# Fitting an antibody Fv to a DUF6922 protein

A lysine stands on a loop at this binding site, offering both a charged tip and a long hydrocarbon stem. It belongs to the target, a DUF6922 domain-containing protein from Bacteroidota, possibly shown as just one domain.

Target sequence: MEKNKIWFIHRILEYGLLRDWVFILKKYGIDEIAQIAINLKDLDKKTISLISVLSGVPKENFLCYNTEASNQKHWNLKKVNE

Starting antibody Fv: VH: QVQLQQSGPELVRPGASVKMSCKASGYDFIYSLMHWVKQRPGQALEWIGMIFPKSDSITLNQKFRGKATLNVDKSSNTAYMQLSSLTSEDSAVYYCARQHRGPTYWGQGTTLTVSS VL: DIQMTQSPASLSASVGETVTITCRASENINDYLTWYQQKQGKSPQLLVYNADDLAEGVPSRFSGSGSGTQFSLKINSLQPEDFGGYFCQHSFSDPYTFGGGTKLEVK

Folding the sequences together gives this model.
């Protein structure tokens, strides 16, 4: 059952329409979705960004966060100091 | 540097409860999952559960329902686990572990001895 | 619950040898598999995550491989500090179960 819930949420996060997102947000809430999504490997950048905005969880806390956005953040800090 | 400092060893009687702590430093406490793990001497590790400090949302291994209770104090960056109705089967080393993008950081462990 | 079957339970080897430890999942866990080292009296240390991603600071003689239900940890050219315990864990779905462990001993 729990793996079916994780699989279901994962499928909605990857392939779902707006109404599917509304459904899981209403059913589970953003914090449970974020907690699950943190551990998922195969999420695209737009999905990570949306969950991050809705939950407040930083993008760098997601398992599948690509290093481009992280590198840009550290790069910007370095440029300020130059 | 990420550090997880766990509370000291506990010696307790059967039937009692114990509450152990895990104080975190070196990262933003509320945005990382905190896991709890049990290790009996010479045994495989057992996953007890995890807590998301931002929401206080708990996921517990069904095996530990009614045994383990997880909570956090966000103001002190401290996670807690309480074990109830202790038996000799609860004698183990208990770890907290912080998860961040796959890599985990483990505390030093808390040894619990339940003896009559 | 997903069962993790780890083999061998114990293994004797000499410094300089290459060893392989395996974990089998009772169900498909994709690549959500982590390897830990635990030396006696110490807490576990991360070696590999996502089946084949080497953790920062881990020597390149360690490597992970596999997906689905079959996973391996390989240690090339064993060093004296590599003797100890090794565990796998999945993070596909709760409960996040561990393998039974492998004790790597000096021959």
């Amino acid at each position: 059952m729990e793996k079916n819930k994780i699989w279901f949420i994962h499928r909605i996060l990857e392939y779902g329409l707006l109404r599917d997102w509304v459904f899981i947000l209403k059913k589970y809430g953003i914090d449970e979705i974020a907690q699950i999504a943190i551990n998922l490997k195969d999420l695209d950048k737009k999905t990570i960004s949306l969950i991050s905005v809705l939950s407040g969880v930083p993008k760098e806390n997601f398992l599948c966060y690509n290093t481009e956005a992280s590198n840009q953040k550290h790069w910007n800090l370095k440029k300020v100091n130059e | 540097q990420v550090q997880l400092q766990q509370s000291g060893p506990e010696l307790v009687r059967p039937g009692a409860s114990v509450k152990m702590s895990c104080k975190a430093s070196g990262y933003d406490f509320i945005y990382s999952l905190m896991h709890w793990v049990k290790q009996r001497p010479g045994q495989a590790l057992e996953w007890i559960g995890m807590i998301f400090p931002k929401s206080d949302s708990i996921t517990l291994n069904q095996k530990f329902r009614g045994k383990a209770t997880l909570n956090v104090d966000k103001s002190s960056n401290t996670a807690y686990m309480q074990l109830s109705s202790l038996t000799s089967e609860d004698s183990a080393v208990y770890y907290c572990a912080r998860q961040h993008r796959g890599p985990t950081y483990w505390g030093q462990g808390t040894t619990l001895t339940v003896s009559s | 619950d997903i069962q993790m079957t780890q083999s061998p339970a114990s293994l004797s080897a000499s410094v300089g040898e290459t060893v392989t430890i395996t974990c089998r999942a009772s169900e498909n866990i994709n690549d959500y598999l982590t390897w830990y080292q635990q030396k006696q009296g110490k807490s576990p240390q991360l070696l590999v995550y996502n089946a084949d991603d080497l953790a920062e600071g881990v020597p390149s003689r360690f490597s992970g491989s596999g997906s689905g239900t079959q996973f391996s940890l390989k240690i090339n050219s064993l060093q004296p500090e590599d003797f100890g315990g090794y565990f796998c864990q999945h993070s596909f779905s709760d409960p996040y179960t561990f393998g039974g462990g492998t004790k790597l001993e000096v021959k």

Every structure here, and every gain or loss, is a computational estimate rather than a measurement. Numbering is sequential along each chain. Binder residues carry VH or VL; all others are the target's.

Initially, VL Tyr32 lies against that lysine, Lys41, and against Leu40 and Leu63. VH Phe52 covers helical Gln35 and Ile38, while VH Tyr31 rests on the loop from Gly56 to Pro58. This design is the current lead as the rounds begin.

## VH H100Y + VH R101N + VL D94Y

What do these mutations in the two CDR3 loops do? The variant ranks worse.

In the lead, VH His100 rests on Asn61, VH Arg101 hydrogen-bonds to the backbone of Glu60, Phe62 and Tyr65, and VL Asp94 sits near the like-charged Glu2. The variant has no reliable pose, but asparagine may be too short to replace arginine.

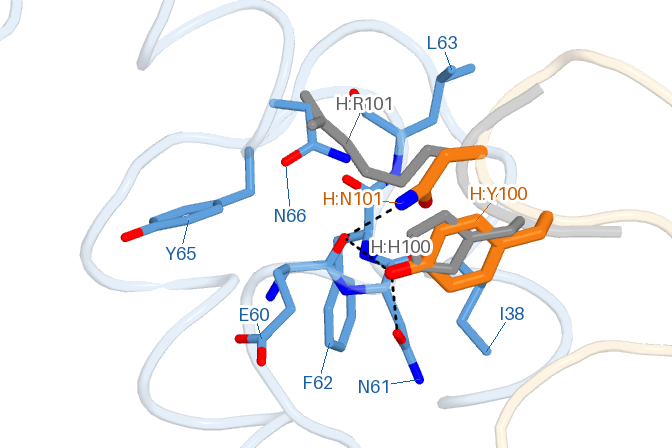
VH R101N and H100Y near Glu60, Asn61, Phe62 and Tyr65, with old side chains gray, new ones orange and target residues blue. Each close-up shows one of several predicted models, with close polar atoms joined by dashes; the text counts only contacts that most of the models share.

## VH I30L + VH K54Y + VL Y32F

How do mutations across three loops fare? Predicted binding is weaker.

VH Ile30 has no steady contact to lose. Tyrosine, however, cannot reproduce the salt bridge from VH Lys54 to Asp31, and phenylalanine lacks the hydroxyl of VL Tyr32, a residue that hydrogen-bonds to the Lys41 backbone. Either could matter; the new pose is too uncertain to tell.

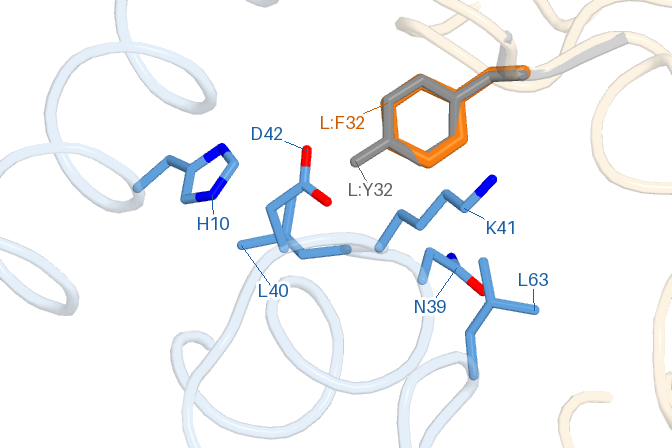
VL Y32F near Leu40, Lys41 and Leu63, laid onto the earlier pose.

## VH H100Y + VL S91N

What follows from one mutation in each CDR3? The pair outperforms in silico and becomes the current lead.

VH Tyr100 packs against Glu60, whereas the histidine lay on Asn61, which now hydrogen-bonds with VH Ser32. VL Asn91 grazes Asn39 and Leu63, where serine made no steady contact. The larger ring may cover the Glu60 side chain well, though the mutations share the credit.

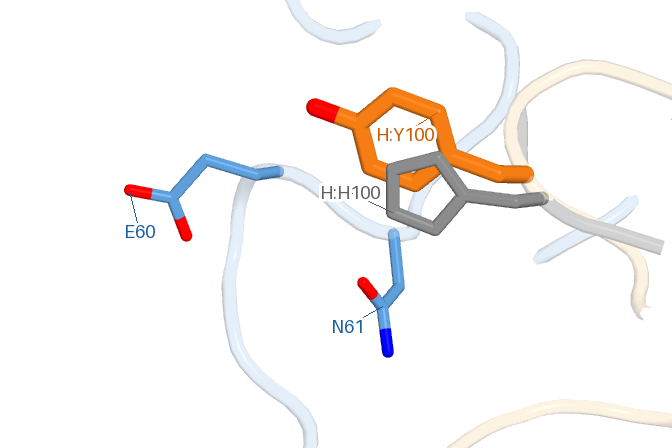
VH H100Y beside Glu60 and Asn61.

## VL E27N + VL Y32F + VL Y49E

What if only VL changes? This design is less likely to bind, by the model, and its placement is uncertain.

Neutral asparagine cannot keep the salt bridge from VL Glu27 to Lys3, and VL Tyr32 again loses its hydroxyl. Framework VL Tyr49 packs on Leu63 in the lead, and a charged glutamate is probably a poor partner for that hydrophobic side chain.

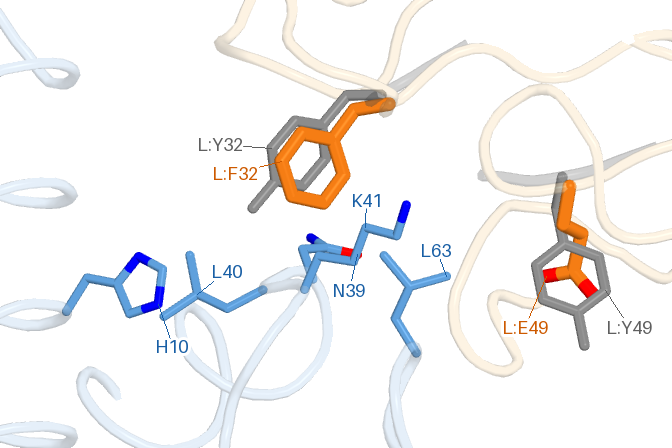
VL Y32F and Y49E near Lys41 and Leu63, laid onto the earlier pose.

## VH S32T + VH F52L + VL N91G

How does the model treat this trio? It ranks far worse, with no dependable pose.

VH Phe52 spreads over Asp31, Gln35 and Ile38, a surface leucine may cover less fully. Threonine's extra methyl could disturb the hydrogen bond from VH Ser32 to Asn61, while glycine removes a side chain that only brushes the target.

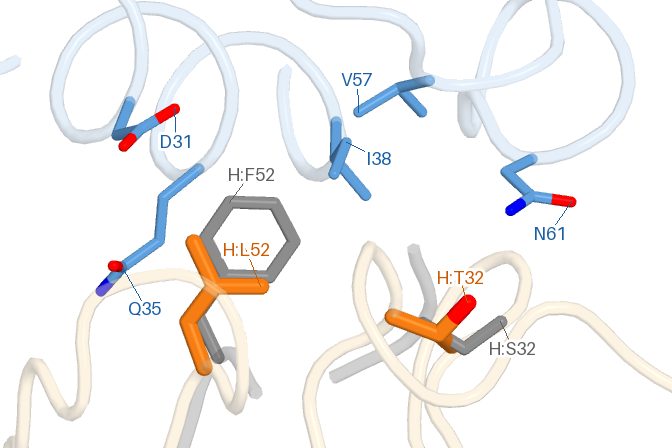
VH F52L and S32T near Gln35, Ile38 and Asn61, laid onto the earlier pose.

## VH D56G + VH I58A + VL F92W

What comes of two smaller residues in CDR-H2 and a larger ring in CDR-L3? Predicted binding is much stronger, and all three mutations enter the current lead.

None of the old residues has a steady contact. VL Trp92 now packs against Lys41 and adds a backbone hydrogen bond to it; a broad indole suits a lysine's stem.

VH Gly56 stays clear of the target and VH Ala58 just reaches Gln35, yet their neighbours adjust. VH Ser55 gains a hydrogen bond to Gln35, VH Ser57 switches to a backbone bond with it, and VH Leu33 moves from Gln35 to Ile38. The VL Glu27 salt bridge to Lys3 disappears. Either region could supply the gain.

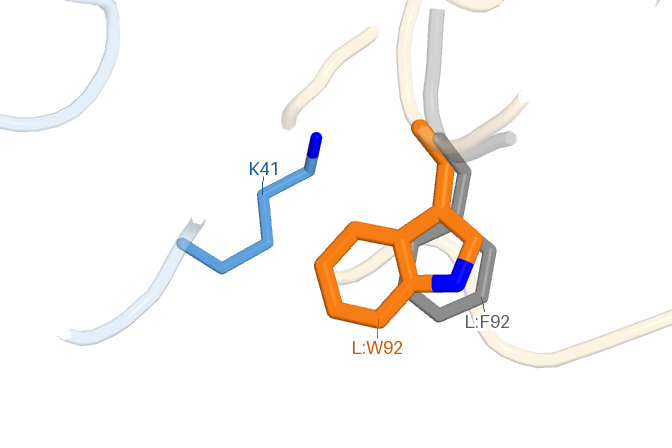
VL F92W beside Lys41, with the old binder laid onto the new pose.

## VH Y31W + VH S57Q + VH R101S

What does a mutation in each VH loop bring? The set is predicted to be very harmful, and no clear pose emerges.

VH Tyr31 lies along Gly56, Val57 and Pro58 and makes a backbone hydrogen bond to Asn61; tryptophan may be too bulky there. Glutamine could crowd the backbone bond from VH Ser57 to Gln35, and serine lacks the reach of VH Arg101 toward Glu60 and Asn66.

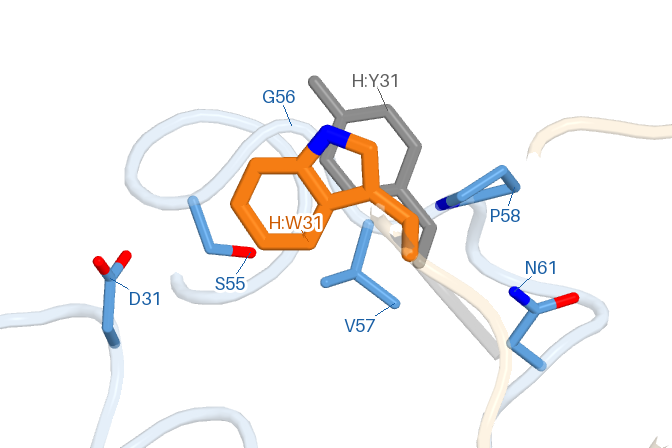
VH Y31W near Gly56, Val57, Pro58 and Asn61, laid onto the earlier pose.

## VH F52S + VH K54H + VH S57H

What happens when all the mutations fall in CDR-H2? The design underperforms badly in silico.

Serine removes the VH Phe52 ring from Gln35 and Ile38. Histidine, mostly uncharged, is an unlikely substitute for VH Lys54 opposite Asp31, and it adds bulk where VH Ser57 meets Gln35. Without a trustworthy pose, these remain inferences.

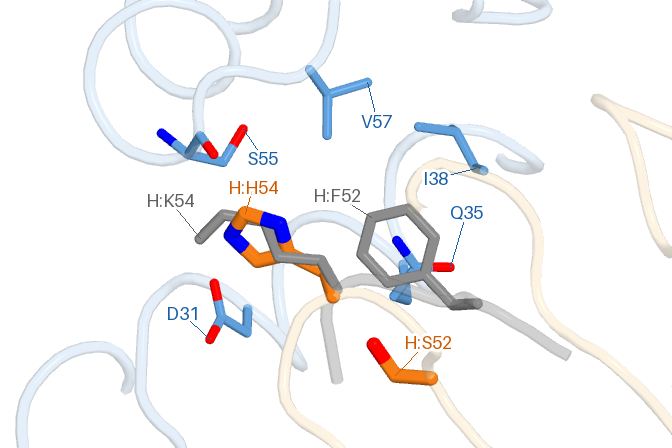
VH K54H and F52S near Asp31, Gln35 and Ile38.

## VH S57G + VL N91Q + VL Y96I

How does a CDR-H2 glycine fare alongside two CDR-L3 mutations? The combination ranks better and takes over as the current lead.

VH Gly57 keeps the backbone hydrogen bond to Gln35, which needs no side chain. VL Gln91 packs on Leu63 and makes a backbone hydrogen bond to Lys41, both only grazed by the shorter asparagine. VL Ile96 gives up tyrosine's hydrogen bond to Asn39, and VH Arg101 leaves Glu60. The closer fit of VL Gln91 may outweigh those losses.

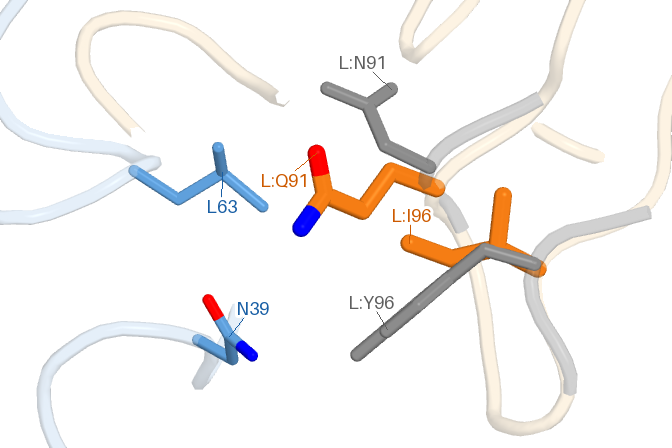
VL N91Q and Y96I near Asn39 and Leu63.

## VH G57S + VL Y32F + VL Q91N

What do two reversions plus VL Y32F produce? Predicted binding is far weaker.

VH Ser57 keeps the Gln35 bond and VL Phe32 still covers Lys41 and Leu63. VL Asn91 retains Leu63 but loses the Lys41 bond, and VH Ser55 comes off Asp31. New salt bridges from VL Asp31 and VL Asp52 to Lys73 evidently do not compensate.

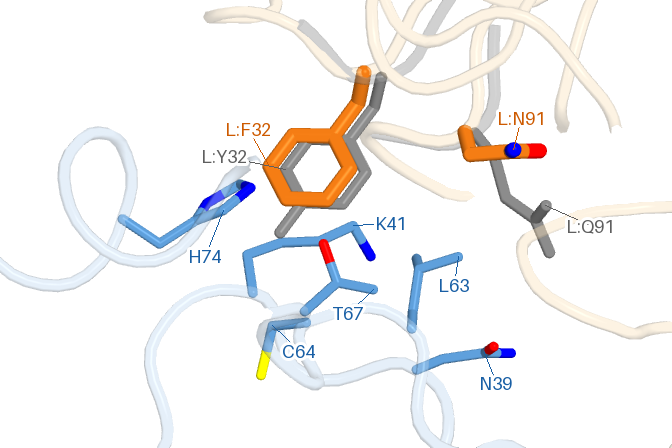
VL Y32F and Q91N near Asn39, Lys41 and Leu63.

## VH G57S + VL Y32F

What if VL Gln91 stays in place? The variant still ranks far worse, so these two mutations suffice for a large drop.

Both positions keep their contacts, and only the packing of VH Ser55 on Asp31 is lost. Glycine may let CDR-H2 settle better, or the tyrosine hydroxyl may matter, but the contacts explain little.

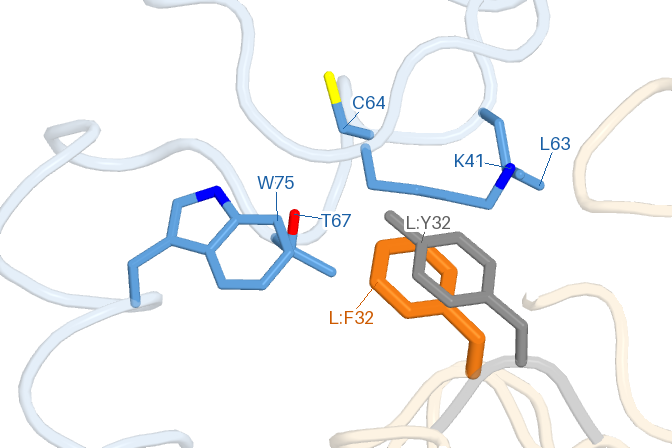
VL Y32F near Lys41 and Leu63.

## VH R101N + VL Y32F + VL D52Q

How does VL Y32F do with other partners? This design is much less likely to bind, by the model.

VH Asn101 brushes Leu63 and Asn66 as arginine does, VL Phe32 keeps its packing, and VL position 52 has no steady contact either way. Yet the pose shifts, breaking the backbone bonds from VH Gly57 to Gln35 and VL Gln91 to Lys41. The cost may lie in that displacement.

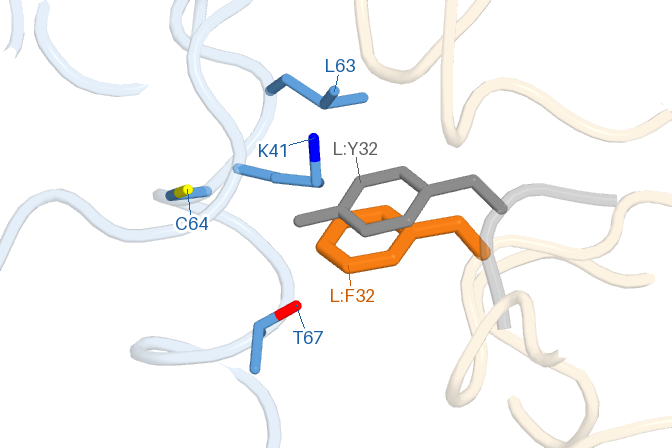
VL Y32F near Lys41, Leu63, Cys64 and Thr67.

## VH R101N + VL Q91N + VL D94Y

What do these CDR3 mutations do to the current lead? They are predicted to be strongly harmful.

VL Asn91 keeps the Lys41 bond but falls short of Leu63, VH Asn101 only skims Asn66, and VH Phe52 loses Val57. VL Tyr94 hydrogen-bonds to Asn39 where aspartate had no steady contact, apparently too little to offset the lost packing.

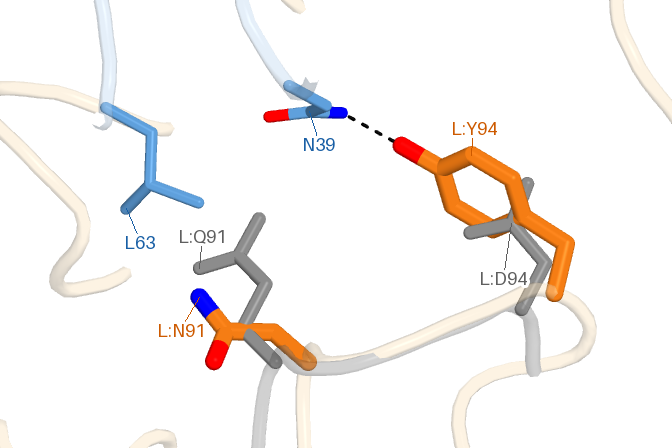
VL Q91N and D94Y near Asn39 and Leu63.

## VH R101N + VL D94Y

And with VL Gln91 retained? The pair also underperforms by a wide margin in silico.

VH Asn101 packs against and hydrogen-bonds to Asn66, and VL Tyr94 does likewise with Asn39. Both touch the target more than the residues they replace, so the contacts do not explain the drop.

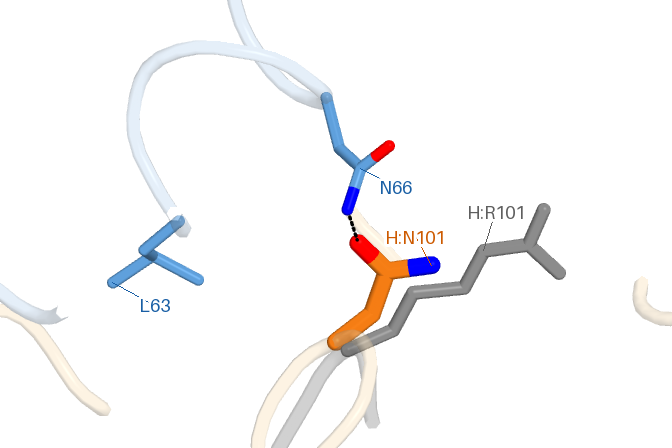
VH R101N near Leu63 and Asn66.

## VH L33R + VH F52A + VL S93D

What follows from two new charges and an alanine? Predicted binding is much weaker, and the pose is unresolved.

VH Leu33 and VH Phe52 both cover Ile38 in the lead, with the ring also reaching Gln35 and Val57. Arginine and alanine probably suit this largely hydrophobic patch poorly. Any attraction to Lys41, which VL Ser93 grazes, fails to rescue the aspartate variant.

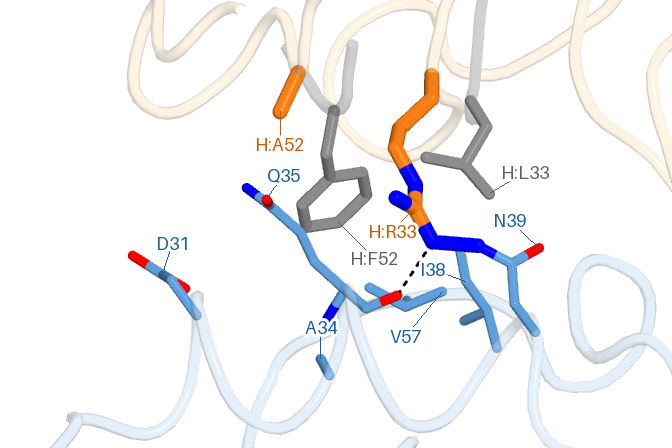
VH F52A and L33R near Gln35, Ile38 and Val57.

## VH S55Y + VH R101M + VL W92F

How do two aromatic substitutions and a methionine fare? The design ranks far worse and cannot be placed with confidence.

Tyrosine may not fit where VH Ser55 tucks against Asp31 and hydrogen-bonds to Gln35. Phenylalanine offers Lys41 less surface than VL Trp92, and methionine removes the charge of VH Arg101, which only skims Leu63 and Asn66.

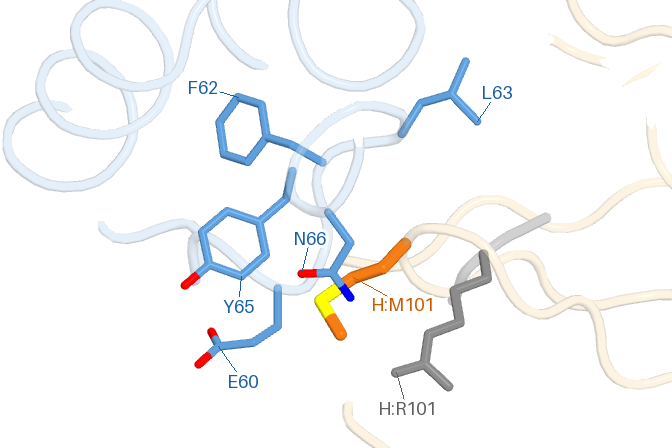
VH R101M near Glu60, Leu63 and Asn66.

## VH L33S + VH Y100F + VL Y49F

What if a leucine becomes serine and two tyrosines lose their hydroxyls? The variant is far less likely to bind, by the model.

VH Ser33 abandons Ile38 and merely brushes Gln35, VH Phe100 rests on Asn61 instead of Glu60, and VL Phe49 loses a faint contact with Asn66. The pose shifts, separating VH Ser32 from Asn61, VH Phe52 from Val57 and VH Gly57 from Gln35. Uncovering Ile38 is one plausible trigger.

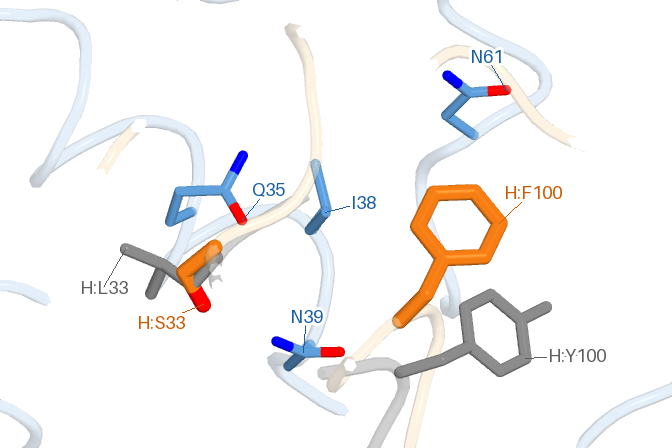
VH Y100F and L33S near Gln35, Ile38 and Asn61, with the old binder laid onto the new pose.

## What the target wants

The best design is the current lead, carrying VH D56G + S57G + I58A + H100Y and VL S91Q + F92W + Y96I. It ranks far better than the start, with a confidently predicted interface.

Final design: VH: QVQLQQSGPELVRPGASVKMSCKASGYDFIYSLMHWVKQRPGQALEWIGMIFPKSGGATLNQKFRGKATLNVDKSSNTAYMQLSSLTSEDSAVYYCARQYRGPTYWGQGTTLTVSS VL: DIQMTQSPASLSASVGETVTITCRASENINDYLTWYQQKQGKSPQLLVYNADDLAEGVPSRFSGSGSGTQFSLKINSLQPEDFGGYFCQHQWSDPITFGGGTKLEVK

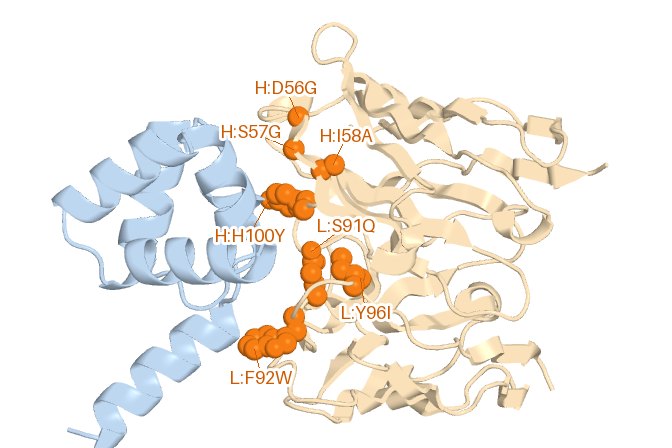
The final complex, with the target pale blue, the binder pale orange and side chains that differ from the start as orange spheres.

No mutation was tried alone, so these preferences are inferred from combinations. Around Lys41 and Leu63, the predictions favor aromatic packing from VL Tyr32 and VL Trp92, with the reach of VL Gln91.

Along the helix, they favor hydrophobic VH Leu33 and VH Phe52 over Ile38, positive VH Lys54 opposite Asp31, and small VH Ser55 and VH Gly57 hydrogen-bonding to Gln35. VH Gln99 supplies a polar partner for Asn39. VH Tyr31 covers the loop around Val57, VH Ser32 bonds to Asn61, and VH Tyr100 lies on Glu60.

The predictions disfavor combinations that shrink VH Phe52, enlarge VH positions 55 or 57, put polar residues at VH position 33, or replace VH Lys54, VL Tyr32 or even the lightly engaged VH Arg101. They also argue against trading the central packing for extra polar contacts.